Reshaping a minibinder against a Chloroflexota HAD family hydrolase

The surface covered by the binder was made almost entirely of loops, which presented aromatic rings, small hydrophobic side chains and charges of both signs. It belonged to a HAD family hydrolase from Chloroflexota, possibly one domain of a larger protein. The structures were computed, and every change in binding was a model's judgment of the interface, with nothing measured.

The target sequence was: MRLKIFFDVDYTILAVDNSLRPGTRDTFEKLISDGHDVYIWSGVGLRNAEIRHHDLQDLVSGVYRKPIQNYVAGLLEFDVPHWPDFVIDDYPEIVETFGGVVCQPYYFRSASDDEMERIYGIISEFAETGESAQVGYRAATNGRPPTQE

The starting binder, 64 residues long, was: QKLYSEEVVEKVIFAAVEIIRRGKRAREGEFEELVEILREQASEERRRKIVEKYPELREYLYGN

A model of the two together, with the target as the first chain:
């Protein structure tokens, strides 16, 4: 299954000091190699500068503003042109809306943090089977609008 | 002794408040470290303003 995957920024891929969570680049590369599209969004605004600072711009298919409430309607409000098939966020409500993983928040730089590797495993399992039994996985409350295969 | 920018301090405030108000997960010691950054980086005036906005932080910024 080919997914449009949306990653939050703060406490998902960046710590409070803007350091990059271990394994983020590797995970984005593997997701792209698996045929997925990777997107970044943030309630703070467009995070292009942070993506460029970490040299991730060639791995990211788009950068958008994330709705912080009314998530489905917010896609239109913020001109997000893609349905989020899978969301990675430390905040559960948006994950429960679209489906994805509620990740362990990344507050402080930690070389031993392995959450991105765990997230990759969950995405891979979902892409193959349509579900996951792993901690943090949430099925979508609001599925992608029906489309013809 | 790290000195953090105002932007980072604001991210630290937000993270701490989200843990208290919404029960966001934090690993052992992480909440305490967030609070310690605020104690170290925030002037007395800044602490008062933080507590005015976020009363639940009062015991952590002034309670020891």

The binder met the target mainly through its first helix, its second helix and the loop between them. Each trial mutated the incumbent, meaning the best design so far, and was compared with it. Residues belong to the binder unless called the target's.

Trial 1 was E33->R, in the second helix, where the glutamate lay against the target's F108. The mutation was expected to help, and R33 entered the incumbent. The arginine touched the same ring. Its long chain and flat, positive tip may suit an aromatic face better than a carboxylate does.

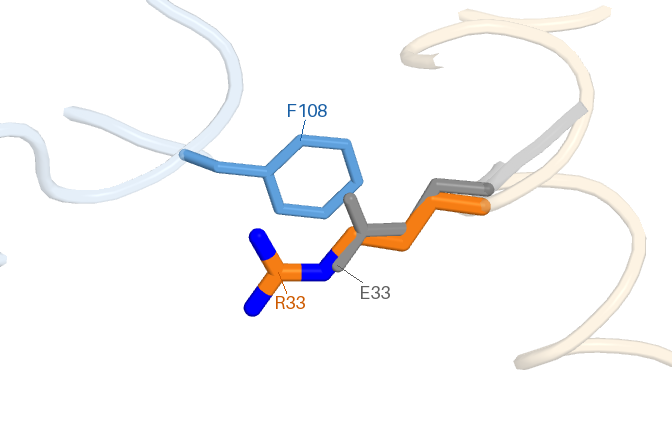
E33->R beside the target's F108, with the old side chain gray, the new one orange and target residues blue. Throughout, dashed lines are the polar contacts of just the one model drawn; some don't hold up in repeat predictions, and the text doesn't count them.

Trial 2 made V8->T/L34->M. In the first helix, V8 only grazed the target's V16 and D17, while L34 in the second rested on the target's F108. This variant was expected to be a much stronger binder, and both mutations were kept. T8 settled against the target's V16 and D17, M34 reached the target's Y107 as well as F108, and the backbone of R25 gained a hydrogen bond to the target's Q104. Threonine plausibly suited a partly polar spot, and flexible methionine a pair of rings, though their shares could not be separated.

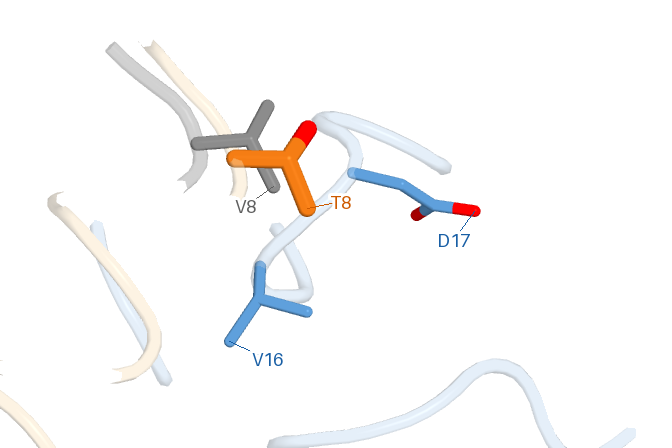
V8->T with the target's V16 and D17.

In trial 3, the mutations were G23->E/R33->I. G23, in the connecting loop, had no lasting contact with the target, and R33 lay on the target's F108. The pair was expected to hurt badly and was dropped. The model could not place the variant reliably, so there were no new contacts to read. The loop may have needed glycine's flexibility, or branched isoleucine may have lacked arginine's reach.

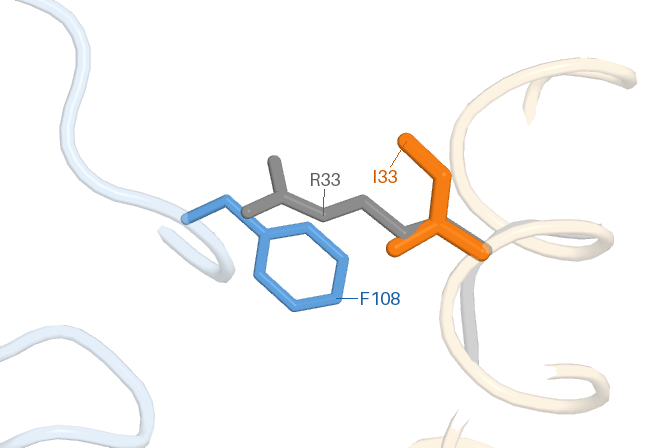
R33->I, laid onto the incumbent's pose, with the target's F108.

Trial 4 combined T8->N/K11->H/A26->N. T8 touched the target's V16 and D17, and A26 in the loop touched the target's Y107. K11, in the first helix, formed a salt bridge with the target's D10, hydrogen-bonded to its Y11 and N18, and lay against its V16, near its R47. The result was expected to be a weaker binder, so the incumbent stood. N8 gained a hydrogen bond to the target's N18 but left V16, while N26 kept the old contact. H11 held the target's Y11 and V16 but lost D10 and N18, and R25 lost its bond to the target's Q104. A short, mostly neutral histidine may have been a poor substitute for lysine.

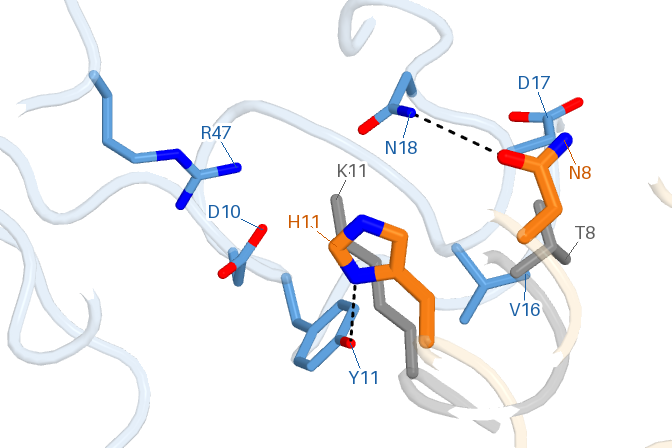
K11->H and T8->N among the target's D10, Y11, V16, D17, N18 and R47.

Trial 5 tested F14->E/E18->F in the first helix. F14 leaned on the target's Y11, and E18 lay against the target's Y91 and hydrogen-bonded to it. These mutations were expected to hurt and were discarded. E14 hardly reached its tyrosine, and F18 found no lasting partner. R25 shifted its backbone bond from the target's Q104 to Y107, a residue that E30 no longer touched. Exchanging the ring and the acid apparently served neither site.

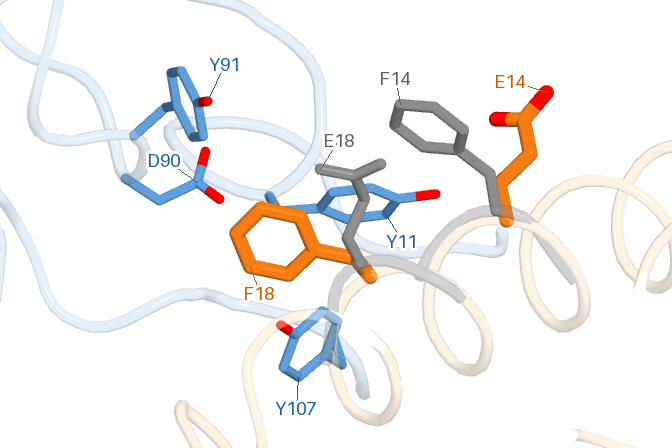
F14->E and E18->F with the target's Y11, D90, Y91 and Y107.

Trial 6 brought I19->R/R25->H/E30->K. I19 in the first helix touched the target's Y107, R25 bonded through its backbone to the target's Q104, and E30 in the second helix lay across the target's Y107 and F108. A far weaker binder was expected, and nothing was kept. No trustworthy arrangement of the complex emerged. Adding positive charges near an already basic loop may have been disruptive, but no single mutation could be blamed.

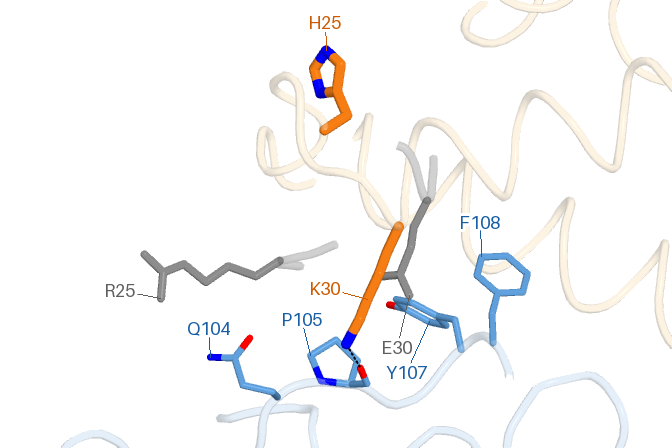
E30->K and R25->H with the target's Q104, P105, Y107 and F108.

Trial 7, F14->I/I19->Y, changed the residues resting on the target's Y11 and Y107, respectively. It was expected to hurt, leaving the incumbent in place. I14 only brushed its tyrosine, Y19 made no lasting contact, and R25 lost its bond to the target's Q104. Both replacements at position 14 had loosened that contact, suggesting that phenylalanine's broad ring fitted there better.

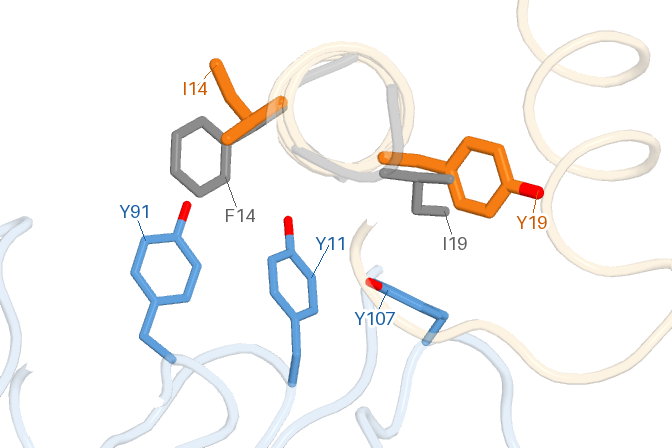
F14->I and I19->Y with the target's Y11, Y91 and Y107.

For trial 8, the mutations were E18->L/I19->A/E30->N. The old residues met the target's Y91, its Y107, and its Y107 and F108, in that order. This combination was expected to hurt severely and was set aside. Its position on the target was uncertain. Leucine could not supply glutamate's hydrogen bond and alanine offered less surface than isoleucine, so several losses may have added up.

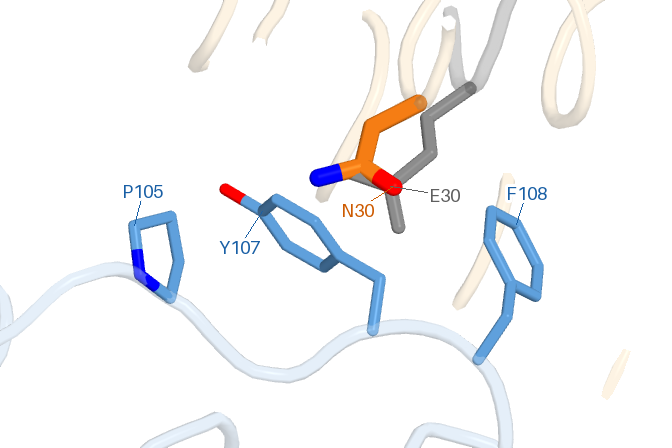
E30->N with the target's P105, Y107 and F108.

Trial 9 made the single mutation E30->D, shortening the acid that lay across the target's Y107 and F108. The variant was expected to be a weaker binder and was not adopted. D30 still touched both rings. Farther off, K11 lost its salt bridge to the target's D10 and its backbone hydrogen bond to the target's Y11, and E7 no longer sat near the like-charged target E50. The shorter side chain may have shifted the whole binder at the expense of the first helix.

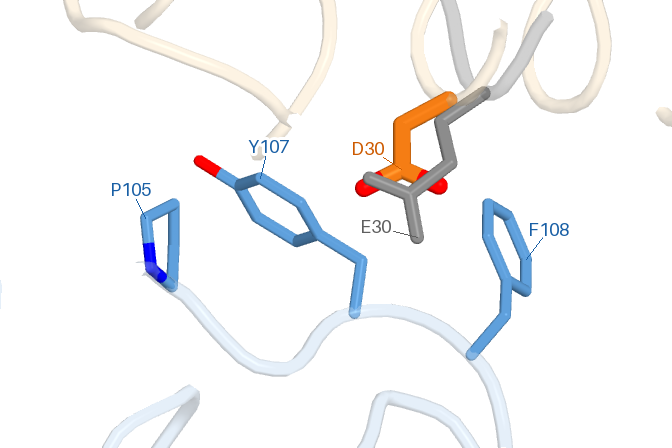
E30->D with the target's P105, Y107 and F108.

Trial 10 paired R33->I/M34->L. Both old residues touched the target's F108, and M34 also reached its Y107. The expectation was a much weaker binder, so the incumbent remained. The model found no dependable placement. Isoleucine at 33 had now appeared in two such variants, which cast suspicion on it, but it was never tested alone, and undoing M34 could also have mattered.

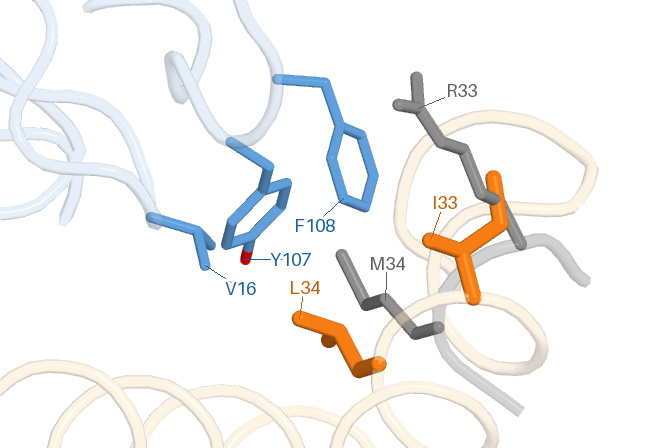
M34->L and R33->I with the target's V16, Y107 and F108.

Trial 11 introduced K11->H/K24->R/E30->F. K11 had its polar network with the target's D10, Y11 and N18, K24 in the loop formed a salt bridge with the target's D90, and E30 lay on the target's Y107 and F108. Together the mutations were expected to hurt greatly, and they were rejected. The binder could not be positioned with any certainty. Arginine preserved the charge at 24, so the other two replacements seemed likelier causes, though none was isolated here.

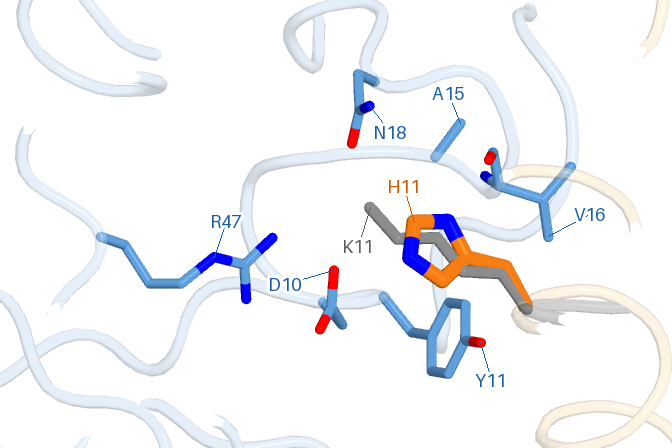
K11->H, laid onto the incumbent's pose, with the target's D10, Y11, A15, V16, N18 and R47.

Trial 12 was F14->Y/A15->F/R25->Y. F14 touched the target's Y11, its neighbor A15 touched the target's Y11 and Y107, and the R25 backbone bonded to the target's Q104. This was expected to be a far weaker binder and went no further. There was no reliable complex to inspect. A rigid ring may have been too much for the space alanine had occupied, although either tyrosine could have contributed.

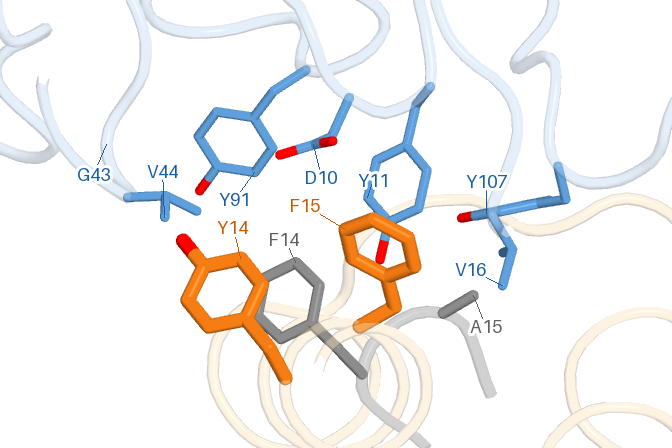
A15->F and F14->Y with the target's D10, Y11, V16, G43, V44, Y91 and Y107.

Trial 13 made K11->R/A15->I/E30->D. K11 engaged the target's D10, Y11, V16 and N18, A15 touched the target's Y11 and Y107, and E30 lay on the target's Y107 and F108. The variant was expected to be a stronger binder and became the incumbent with all three mutations. R11 gave up the target's D10 and Y11, kept N18 and V16, and added a hydrogen bond to the V16 backbone. I15 and D30 retained their predecessors' partners. Elsewhere, Y4 met the target's D17, K24 reached its Y107, and R25 bonded to its D90 backbone, while I19 and R22 left the target's Y107 and Y91, respectively.

Since E30->D alone had been expected to hurt, the gain probably came from the other mutations or from the combination. Isoleucine may have filled more space between the tyrosines, while arginine's hydrogen bonding may have made the old salt bridge dispensable.

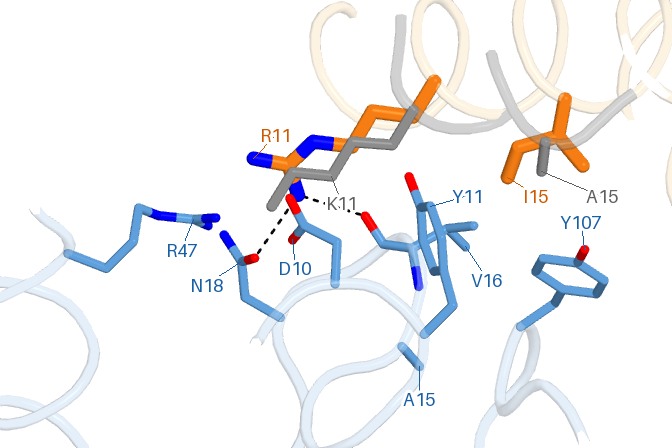
K11->R and A15->I with the target's D10, Y11, A15, V16, N18, R47 and Y107.

Trial 14 tried K2->E/E10->D/I20->V. K2, near the start of the chain, formed a salt bridge with the target's D17 and sat close to its R109, whereas E10 and I20 had no lasting contacts. Little change in binding was expected, and the incumbent stayed. E2 now faced the target's D17 with a like charge, and D10 and V20 remained unengaged. The lost bridge may have been worth little at a mobile chain end, or been offset by relief from the target's R109.

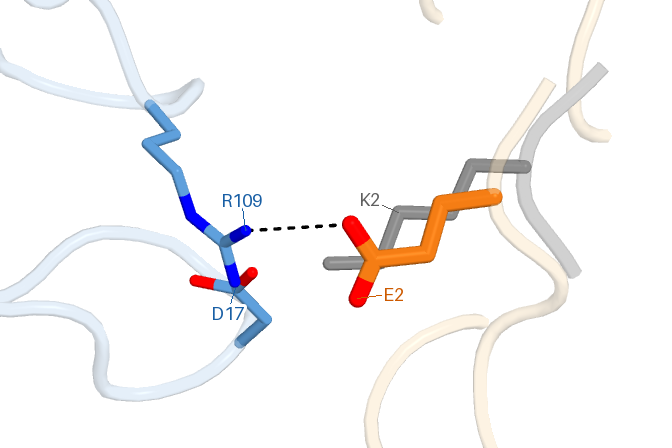
K2->E with the target's D17 and R109.

In trial 15, L3->E/Y62->F altered residues near opposite ends of the binder, neither in regular contact with the target. The pair was expected neither to help nor to hurt and was not kept. The replacements also stayed clear of the target, which probably explained the indifference.

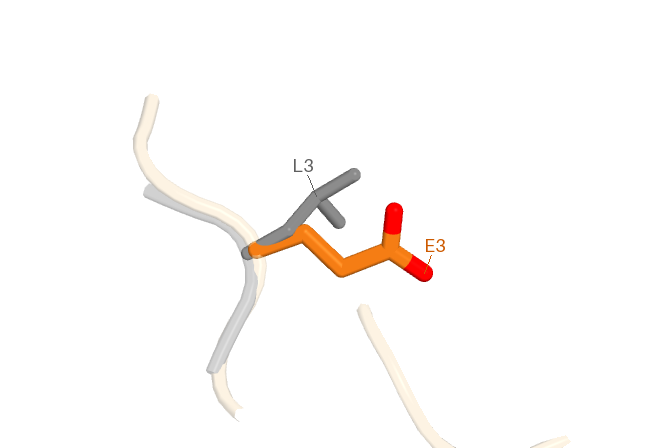
L3->E, with no target residue close enough to be drawn.

Trial 16 was D30->F alone, replacing the aspartate on the target's Y107 and F108. It was expected to hurt a great deal, and D30 stayed. F30 touched both rings, and V12 gained the target's F108. However, R11 no longer rested on the target's V16, R25 lost its bond to the target's D90 backbone, and M34 left the target's Y107. The bulky ring seemed to have displaced other contacts, so aromatic neighbors were no guarantee that another aromatic would fit.

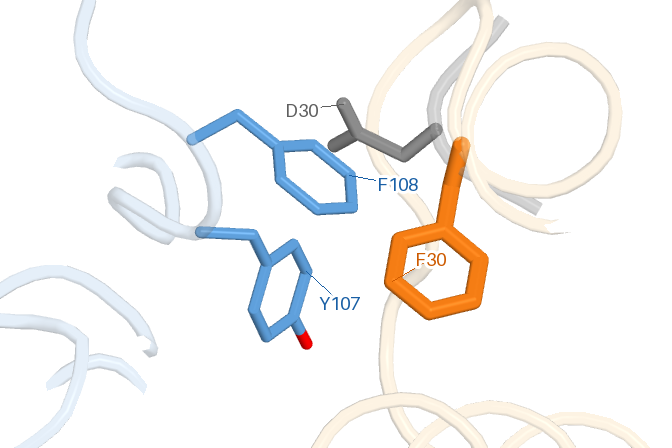
D30->F with the target's Y107 and F108.

Trial 17 combined E7->A/I37->V. E7 had no lasting contact by then, and I37 in the second helix lay on the target's F108. The variant was expected to bind about as well as the incumbent, which remained. A7 touched nothing consistently. V37 only skimmed the target's F108 and D30 left it, but Y4 moved onto it, and R11 was no longer near the target's R47. These small gains and losses may have canceled.

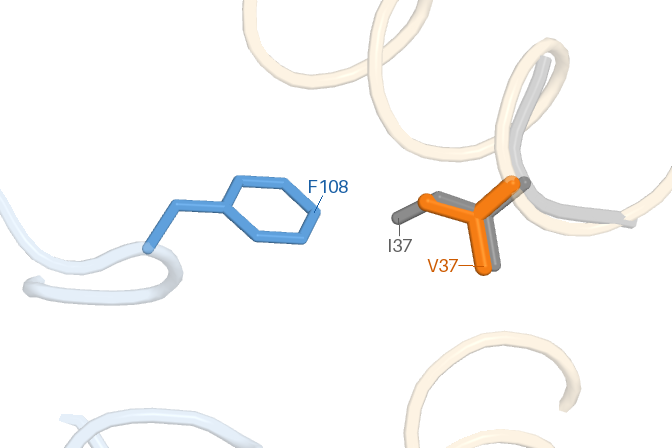
I37->V with the target's F108.

Trial 18 took I20->V by itself, at a first-helix position without a regular target partner. No real difference was expected, so I20 was retained. Valine made no lasting contact either, and the missing methyl group presumably lay outside the interface.

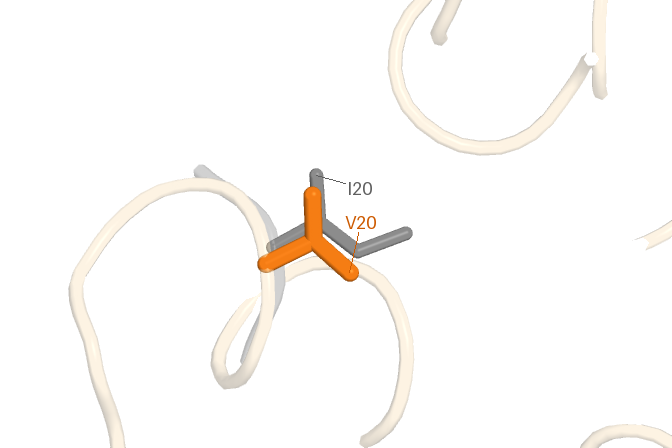
I20->V, with no target residue near enough to be shown.

Trial 19 made R47->K in the binder's third helix, where the arginine did not engage the target. Predicted binding was essentially unchanged, and the incumbent held. Lysine kept the charge and likewise stayed out of contact, so the target probably had little means of telling them apart.

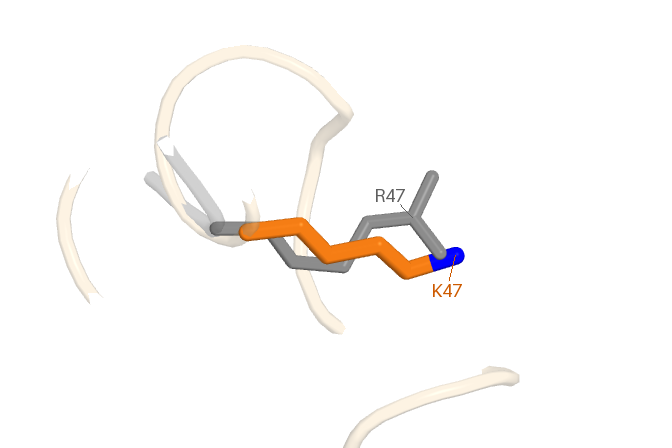
The binder's R47->K, with no target residue within drawing range.

The best design overall came from trial 13 and carried V8->T/K11->R/A15->I/E30->D/E33->R/L34->M. It was expected to be a much stronger binder than the starting design, and its interface was predicted with confidence.

Its sequence was: QKLYSEETVERVIFIAVEIIRRGKRAREGDFERMVEILREQASEERRRKIVEKYPELREYLYGN

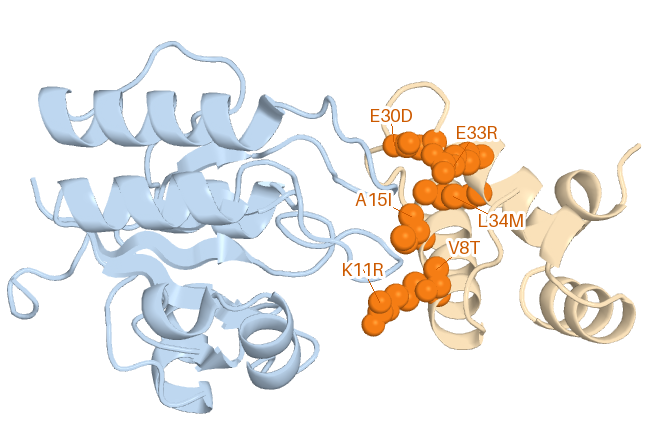
The whole final complex, with the target pale blue, the binder pale orange and side chains that differ from the start as orange spheres.

Against this target, the predictions favored close coverage of its Y107 and F108 by the second helix. That meant a long arginine at 33, a flexible methionine at 34, and an acid at 30, where aspartate was accepted only alongside other mutations. Isoleucine or valine served at 37. Along the first helix, they favored a small polar threonine at 8 and a long basic side chain at 11, facing the target's V16, D17 and N18, with V12 also on the target's V16. Position 15 took an aliphatic isoleucine between the target's Y11 and Y107. In the loop, the basic K24 and R27 formed salt bridges with the target's D90 and D113, respectively, while R25 hydrogen-bonded to the backbone of its D90 and C103. Much of this rested on combined mutations or retained contacts, without individual tests.

The clearest thing to avoid, by these predictions, was a bulky phenylalanine at 30. Histidine at 11, phenylalanine at 15, isoleucine at 33 and replacements of F14, E18 or I19 also appeared only in variants expected to be weaker, though always with other mutations. Changes at the chain ends, or at positions 20 and 47, offered no predicted gain.